# Reading a nanobody interface with a DUF1934 protein

The starting design was a 115-residue nanobody that laid all three CDR loops against the strands and adjoining loops of its target, a DUF1934 domain-containing protein from Erysipelotrichaceae. All structures and binding effects described here came from computation, not experiment.

Target sequence: MKRHVQLIELASNKKTFDKEAEVHAVGKAGLEIIMENPEAAGREIWKIFEDSALIDSLYENSIRMIIRKGHPLRMLIRTEFGDMEMEADLIRYECIHQNHQTRAILEYSIPESDEIIGFELKIL

Starting nanobody: QLQLVESGGGLVQAGGSMRLSCAASRNIILFIMGWHRQAPGKQRELVAKIGFDSIKYADSVKGRFTISRDNTKNTVYLQMNSLKVEDTAVYYCAAEGLQFLDKYWGQGTQVTVSS

The predicted pose of the binder on its target:
């Protein structure tokens, strides 16, 4: 089912996606959002649940982020140089359903950096 | 969102050395960083790429050029030794993000190698 989806980078307030995307129900109370990016020959696939998420950024290189509240954020990275795993500090994950809309908020930081990376996904 | 600013270019005699720097406006840990160059009338070509701990060089620069990165300074370097006239080009810093397809380019710095 197509719905209007916005993906916002919190530090810059830039909308990195702002158009129609496929949204599907997954398991109990989960949603799968497929954000195509044909200019980059790739896509973002977000599976969001109340206390967890799985985020795939699939391009020439890829990263899978595994989010569970109360646990470090795990990143599985595939590049032309090979595959690797990293952990980041999960600062915030929220998934809120109200008024037929959904908001997911993710904030994390990478060790050795003081920067906070954050995104907000809105399904309108 | 990621800005890249090259510096260190200029005029150098053949056989000489030059070091280019690329300052990034944000943390680059989750980026594959690289240098490309474009000579007049030619297509932009890869010079060197650096991932986390792995490096790739174009055949034409192997043994003469060294790419490195300092993540604590958000900076990438290209050390160019034994420079040849054919190394003359505008050199561009590039960053390839692992999320949202973010490819970023600097404005370029001119390197001119005179004989």

Residues are numbered sequentially along each chain, not by an antibody scheme. CDR1 lay by the target's Glu9, Ile110 and Glu115. CDR2 gathered around target Phe81 and the nearby Ile77, Met84 and Met86, while CDR3 stretched across target Glu44, Tyr59, Ile63 and Phe119. A change was carried forward only if it outranked the best design so far.

## The target's hydrophobic patches

The first trial changed Phe52 to Glu in CDR2, and the design ranked worse. The phenylalanine had rested on target Ile77, Met84 and Met86, whereas the variant could not be placed reliably. A carboxylate was probably a poor match for so greasy a patch.

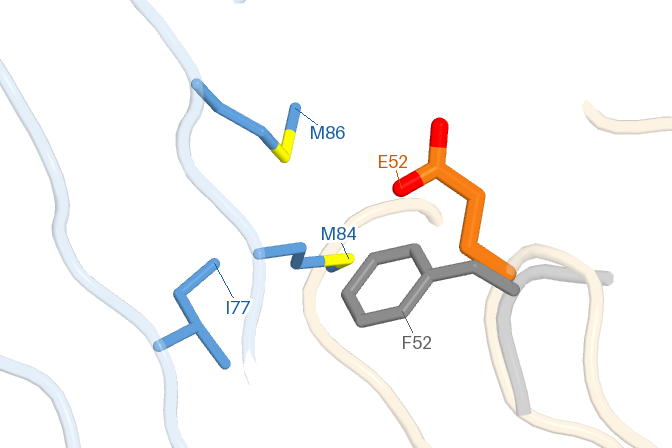
Phe52 to Glu beside target Ile77, Met84 and Met86, with the old side chain gray, the new one orange and target residues blue. Throughout, dashed lines are the polar contacts of just the one model drawn; the description keeps to bonds found in a majority of the models.

Changing Leu101 to Ile in CDR3 left the ranking about level. Both isomers touched target Ala40 and Tyr59, so moving the branch point seemed to matter little.

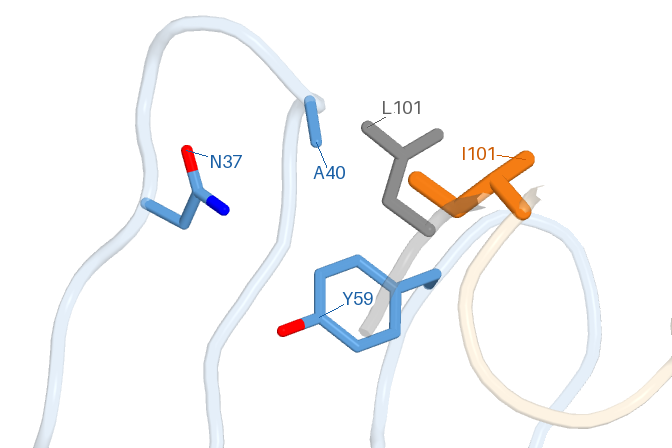
Leu101 to Ile near target Asn37, Ala40 and Tyr59.

## Around the target's Phe81 loop

With Lys49 to Leu in CDR2, the design ranked about the same. The lysine had lain against target Phe81, while the leucine met Thr79 and Met84 as the nanobody shifted. Binder Ile32 and Phe52 found new hydrophobic partners, but losses elsewhere, including binder Arg26's salt bridge to target Glu9, may have offset them.

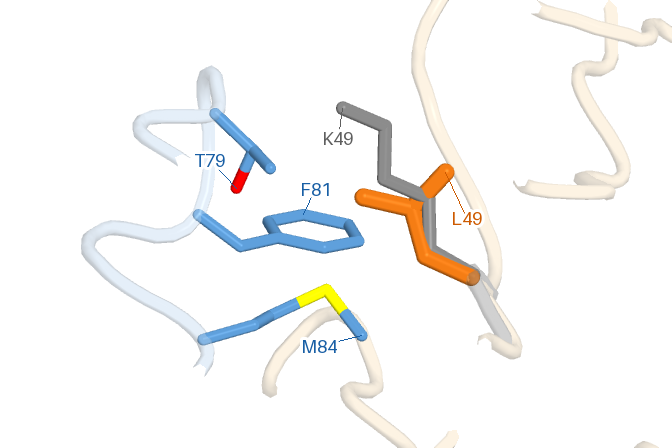
Lys49 to Leu near target Thr79, Phe81 and Met84, with the old binder laid onto the new pose.

At the same position, Lys49 to His was expected to give a weaker binder. No dependable model emerged to show what replaced the lysine's contact with target Phe81. Since leucine had been tolerated, the rigid, polar ring was a likelier cause than the loss of charge.

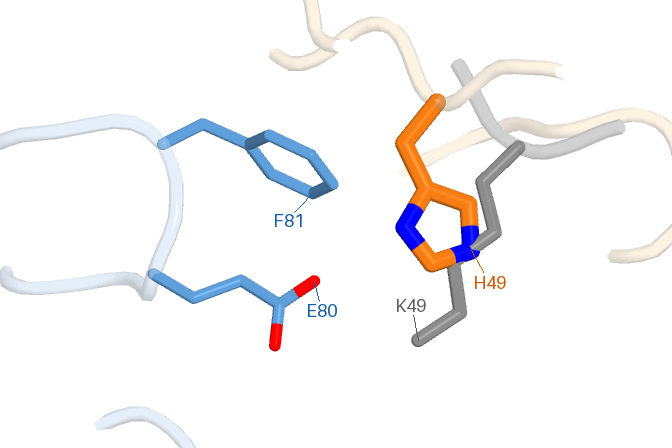
Lys49 to His beside target Glu80 and Phe81.

In CDR1, Ile32 to His ranked worse. The isoleucine had sat against target Thr79 and Phe81, and with histidine the binding arrangement became uncertain. A compact nonpolar side chain may fit there more easily.

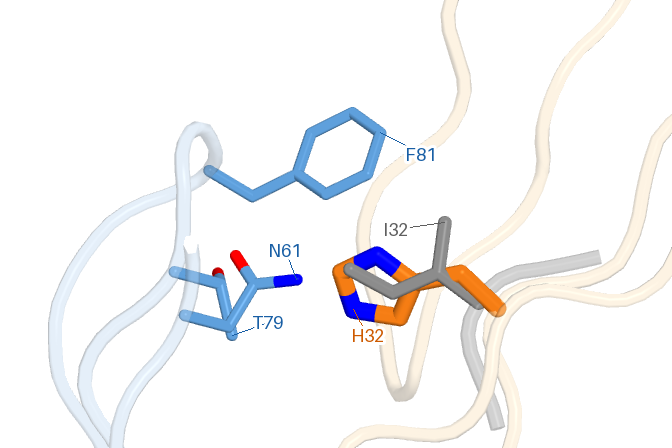
Ile32 to His near target Asn61, Thr79 and Phe81.

Changing Ser54 to Arg in CDR2 ranked better, giving a new best design so far. Serine had touched only target Phe81. Arginine kept that contact, reached Met84 and hydrogen-bonded to the backbone of Asp83, while binder Lys56 gained a salt bridge to target Glu80. Arginine plausibly suited this spot by offering both a long stem for packing and a tip that donates hydrogen bonds.

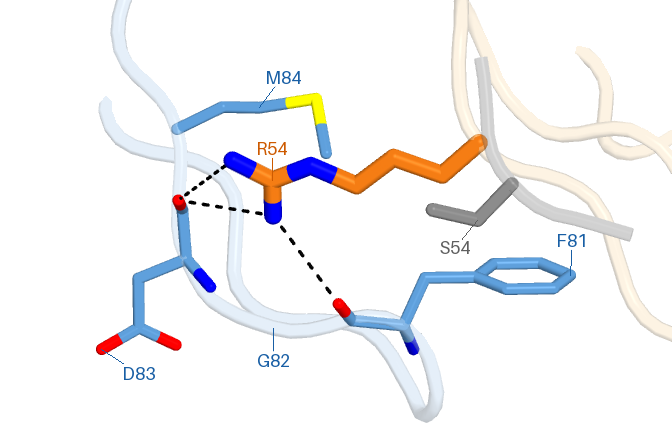
Ser54 to Arg alongside target Phe81, Gly82, Asp83 and Met84.

## The strands and loop facing CDR3 and CDR2

On the design carrying Arg54, Gln99 to Trp in CDR3 ranked worse. Glutamine had contacted target Met65 and Phe119 and hydrogen-bonded to Tyr108. Tryptophan only grazed these residues, and binder Leu101 lost contact with target Tyr59. The broad ring apparently could not settle where the slender chain had been.

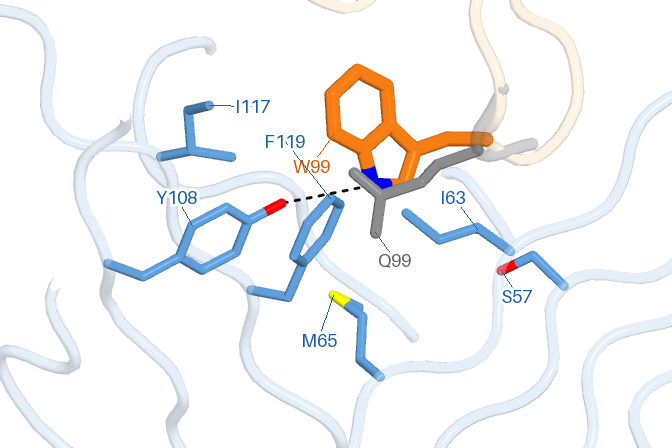
Gln99 to Trp among target Met65, Tyr108 and Phe119.

The variant with Phe52 to Ile was expected to be a weaker binder. Isoleucine retained target Ile77 and Met84 but lost Met86, and CDR2 formed new backbone hydrogen bonds with target Phe81. Meanwhile, binder Asn27 and Ile29 let go of target Glu115 and Ile110, respectively. The added bonds seemingly did not make up for the missing ring and the looser CDR1.

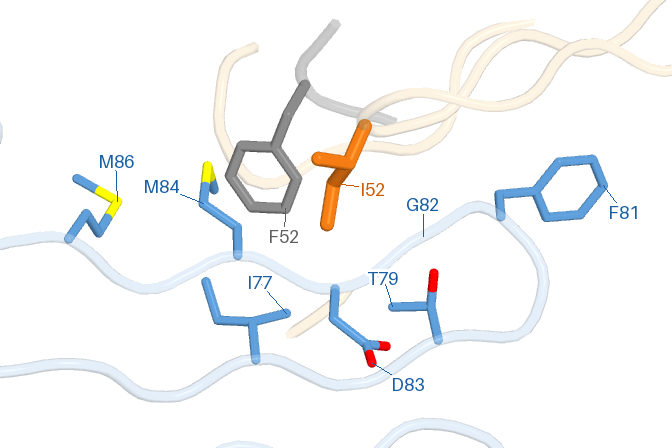
Phe52 to Ile near target Ile77, Phe81, Met84 and Met86.

Back in CDR3, Gln99 to Arg ranked better and was kept alongside Arg54. Arginine gave up the hydrogen bond to target Tyr108 but held on to Met65 and Phe119, added Ser57 and Ile63, and formed a salt bridge with Glu44. Together with the tryptophan result, this suggested a site suited to a flexible chain that can cross hydrophobic surface and deliver a positive charge.

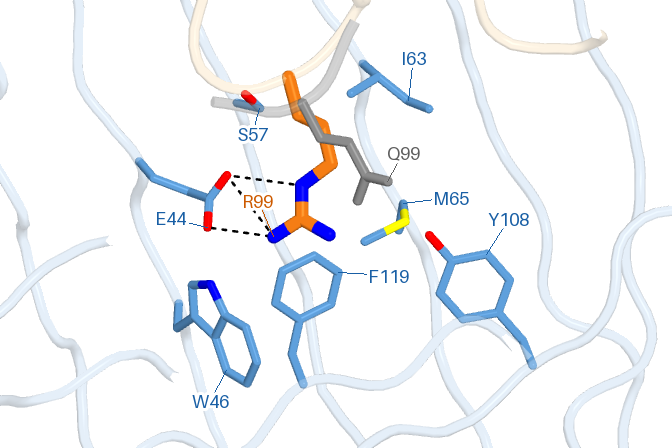
Gln99 to Arg among target Glu44, Ser57, Ile63, Met65 and Phe119.

Changing Arg54 to Tyr ranked worse, so arginine stayed. In the best design so far, it touched target Phe81 and Met84 and hydrogen-bonded to the Phe81 backbone. Tyrosine kept only the packing against Phe81, much as serine had, which supported the idea that arginine's reach and backbone bonding mattered.

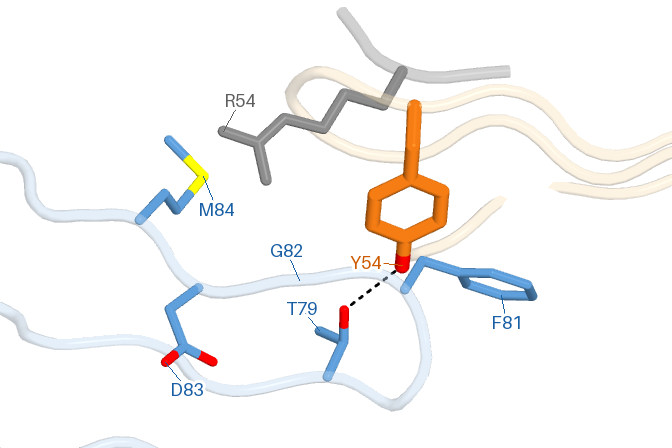
Arg54 to Tyr beside target Phe81, Asp83 and Met84.

## The loops bordering the strands

In CDR3, Leu101 to Ser was expected to make a stronger binder, and it joined the two arginines. Leucine had by then been touching only target Ala40. Serine lay against Tyr59 instead, and binder Glu96 regained a hydrogen bond to target Asn61. A smaller, polar residue may have let CDR3 settle more comfortably against these loops.

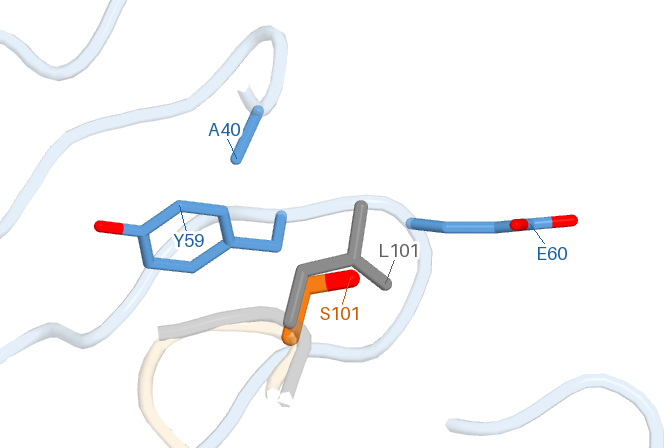
Leu101 to Ser near target Ala40, Tyr59 and Glu60.

The change of Arg26 to Lys in CDR1 made little difference to the ranking. Arginine had formed salt bridges with target Glu9 and Glu115, and lysine kept the one to Glu9. Either positive side chain appeared adequate beside this acidic pair.

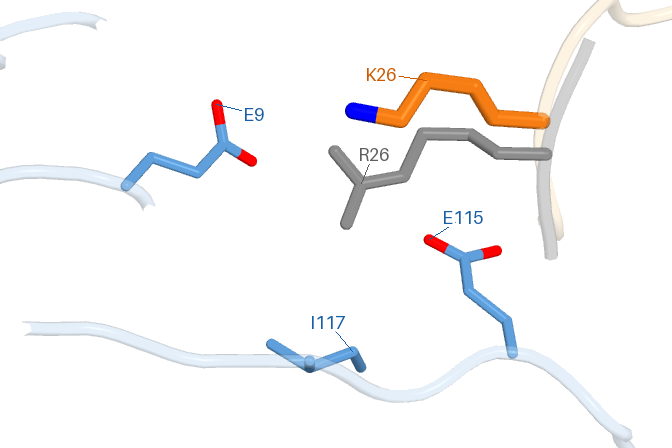
Arg26 to Lys beside target Glu9, Glu115 and Ile117.

Nearby, Ile29 to Val also ranked about the same. Both side chains leaned on target Ile110, suggesting that isoleucine's extra carbon contributed little.

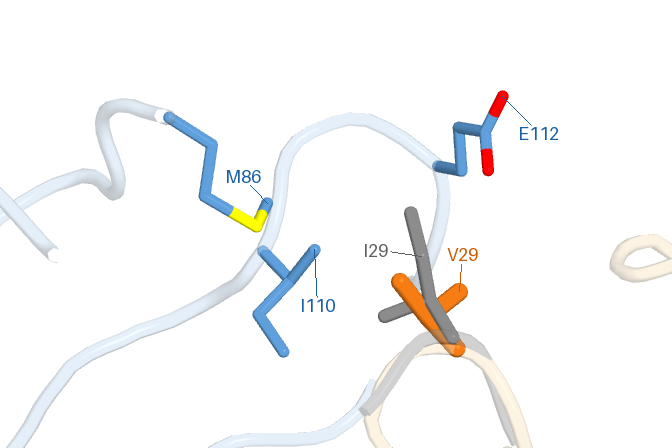
Ile29 to Val near target Met86, Ile110 and Glu112.

In CDR2, Gly51 to Leu ranked better and was carried forward. Glycine, lacking a side chain, had scarcely reached target Phe81, whereas leucine nestled against Thr79, Phe81 and Met84. Binder Phe52 recovered target Met86 and the binder's framework Asn71 hydrogen-bonded to target Glu112, although binder Ile32 lost target Thr79. The likely benefit was filling vacant space over a largely hydrophobic surface.

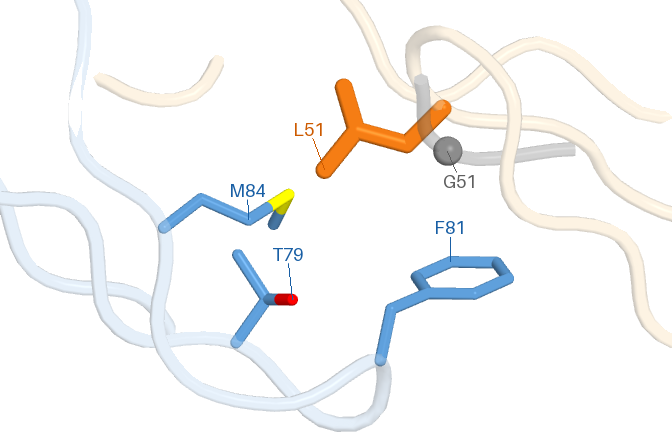
Gly51 to Leu against target Thr79, Phe81 and Met84.

## The flanks of the interface

With Leu51 in place, Phe100 to Tyr in CDR3 ranked on a par with the best design so far. Phenylalanine had contacted target Leu7, Thr16, Glu44 and Phe119. Tyrosine hydrogen-bonded to Glu44 and lay against it and Tyr59, in what looked like an even trade of hydrophobic packing for polar contact.

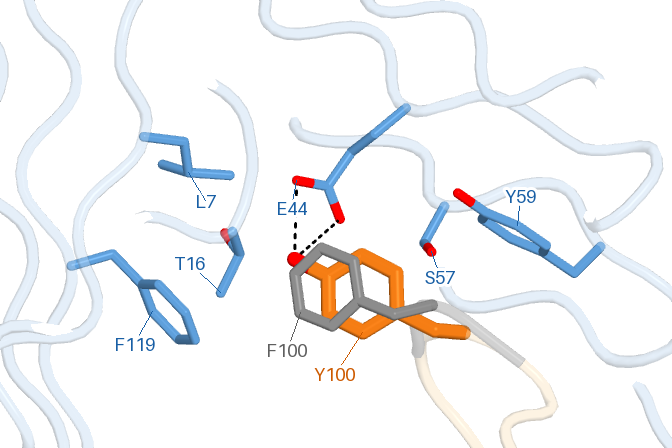
Phe100 to Tyr among target Leu7, Thr16, Glu44, Tyr59 and Phe119.

Changing Asn27 to Tyr in CDR1 left predicted binding about unchanged. Tyrosine lost asparagine's hydrogen bond to target Ser113 but added contact with Ile117. Both residues bonded to target Glu115 through their own backbone, which may explain the tolerance for such different side chains.

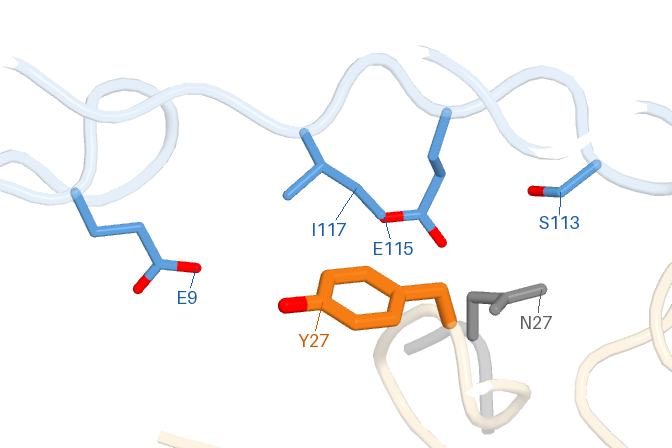
Asn27 to Tyr near target Ser113, Glu115 and Ile117.

The trial of Ser101 to Asp in CDR3 came out about even. Aspartate kept serine's contact with target Tyr59 and added Ala40. As isoleucine had matched leucine and aspartate now matched serine, the position seemed to favor small polar residues, though the contacts alone did not show why.

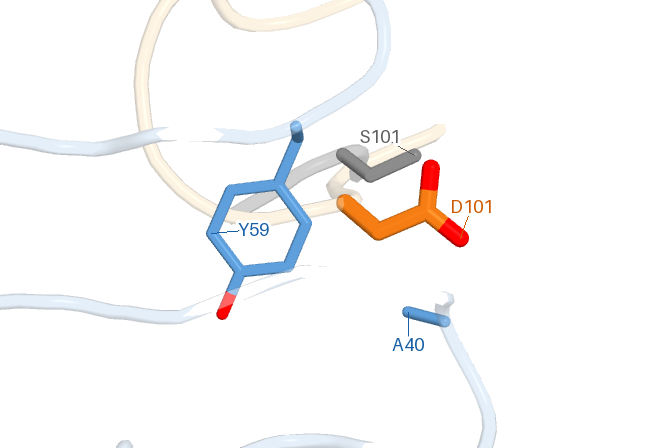
Ser101 to Asp beside target Ala40 and Tyr59.

In CDR2, Ile55 to Thr ranked much the same. Each side chain only brushed target Phe81, so there was probably little to gain or lose.

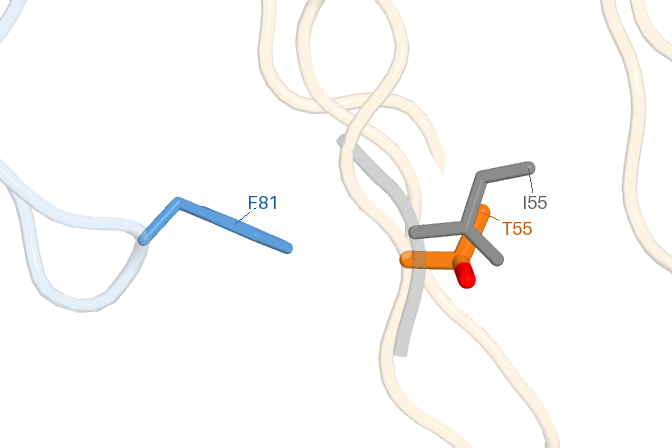
Ile55 to Thr near target Phe81.

## The interface as a whole

The best design overall combined Gly51 to Leu, Ser54 to Arg, Gln99 to Arg and Leu101 to Ser. It ranked far better than the starting design, and its interface was predicted with confidence.

Final nanobody: QLQLVESGGGLVQAGGSMRLSCAASRNIILFIMGWHRQAPGKQRELVAKILFDRIKYADSVKGRFTISRDNTKNTVYLQMNSLKVEDTAVYYCAAEGLRFSDKYWGQGTQVTVSS

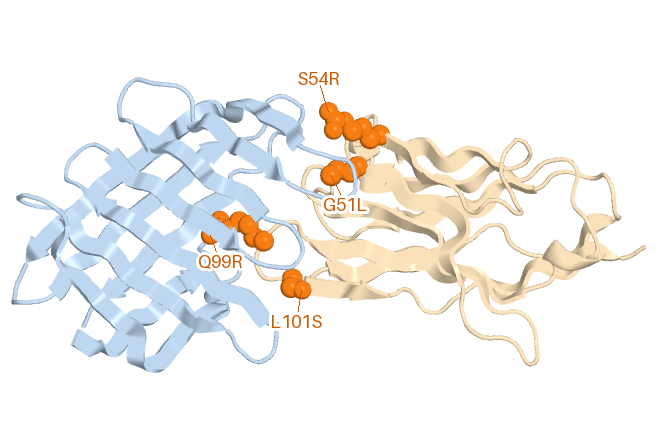
The final complex, with the target pale blue, the binder pale orange and the side chains that differ from the start as orange spheres.

Against this target, the predictions favored a CDR2 that covered the surface around target Phe81 and Met84. That meant an aliphatic side chain at binder position 51, an aromatic ring at 52, and an arginine at 54 that could both pack and bond to the target's backbone. In CDR3, they favored a long, positive side chain at 99 to reach target Glu44, and a small polar residue at 101. Either phenylalanine or tyrosine served at 100.

CDR1 allowed some latitude, accepting either positive residue at 26, asparagine or tyrosine at 27, and isoleucine or valine at 29. The predictions argued against histidine at binder positions 32 and 49, an acidic or smaller branched residue at 52, and aromatic rings at 54 and 99, where flexible reach appeared to count for more than bulk.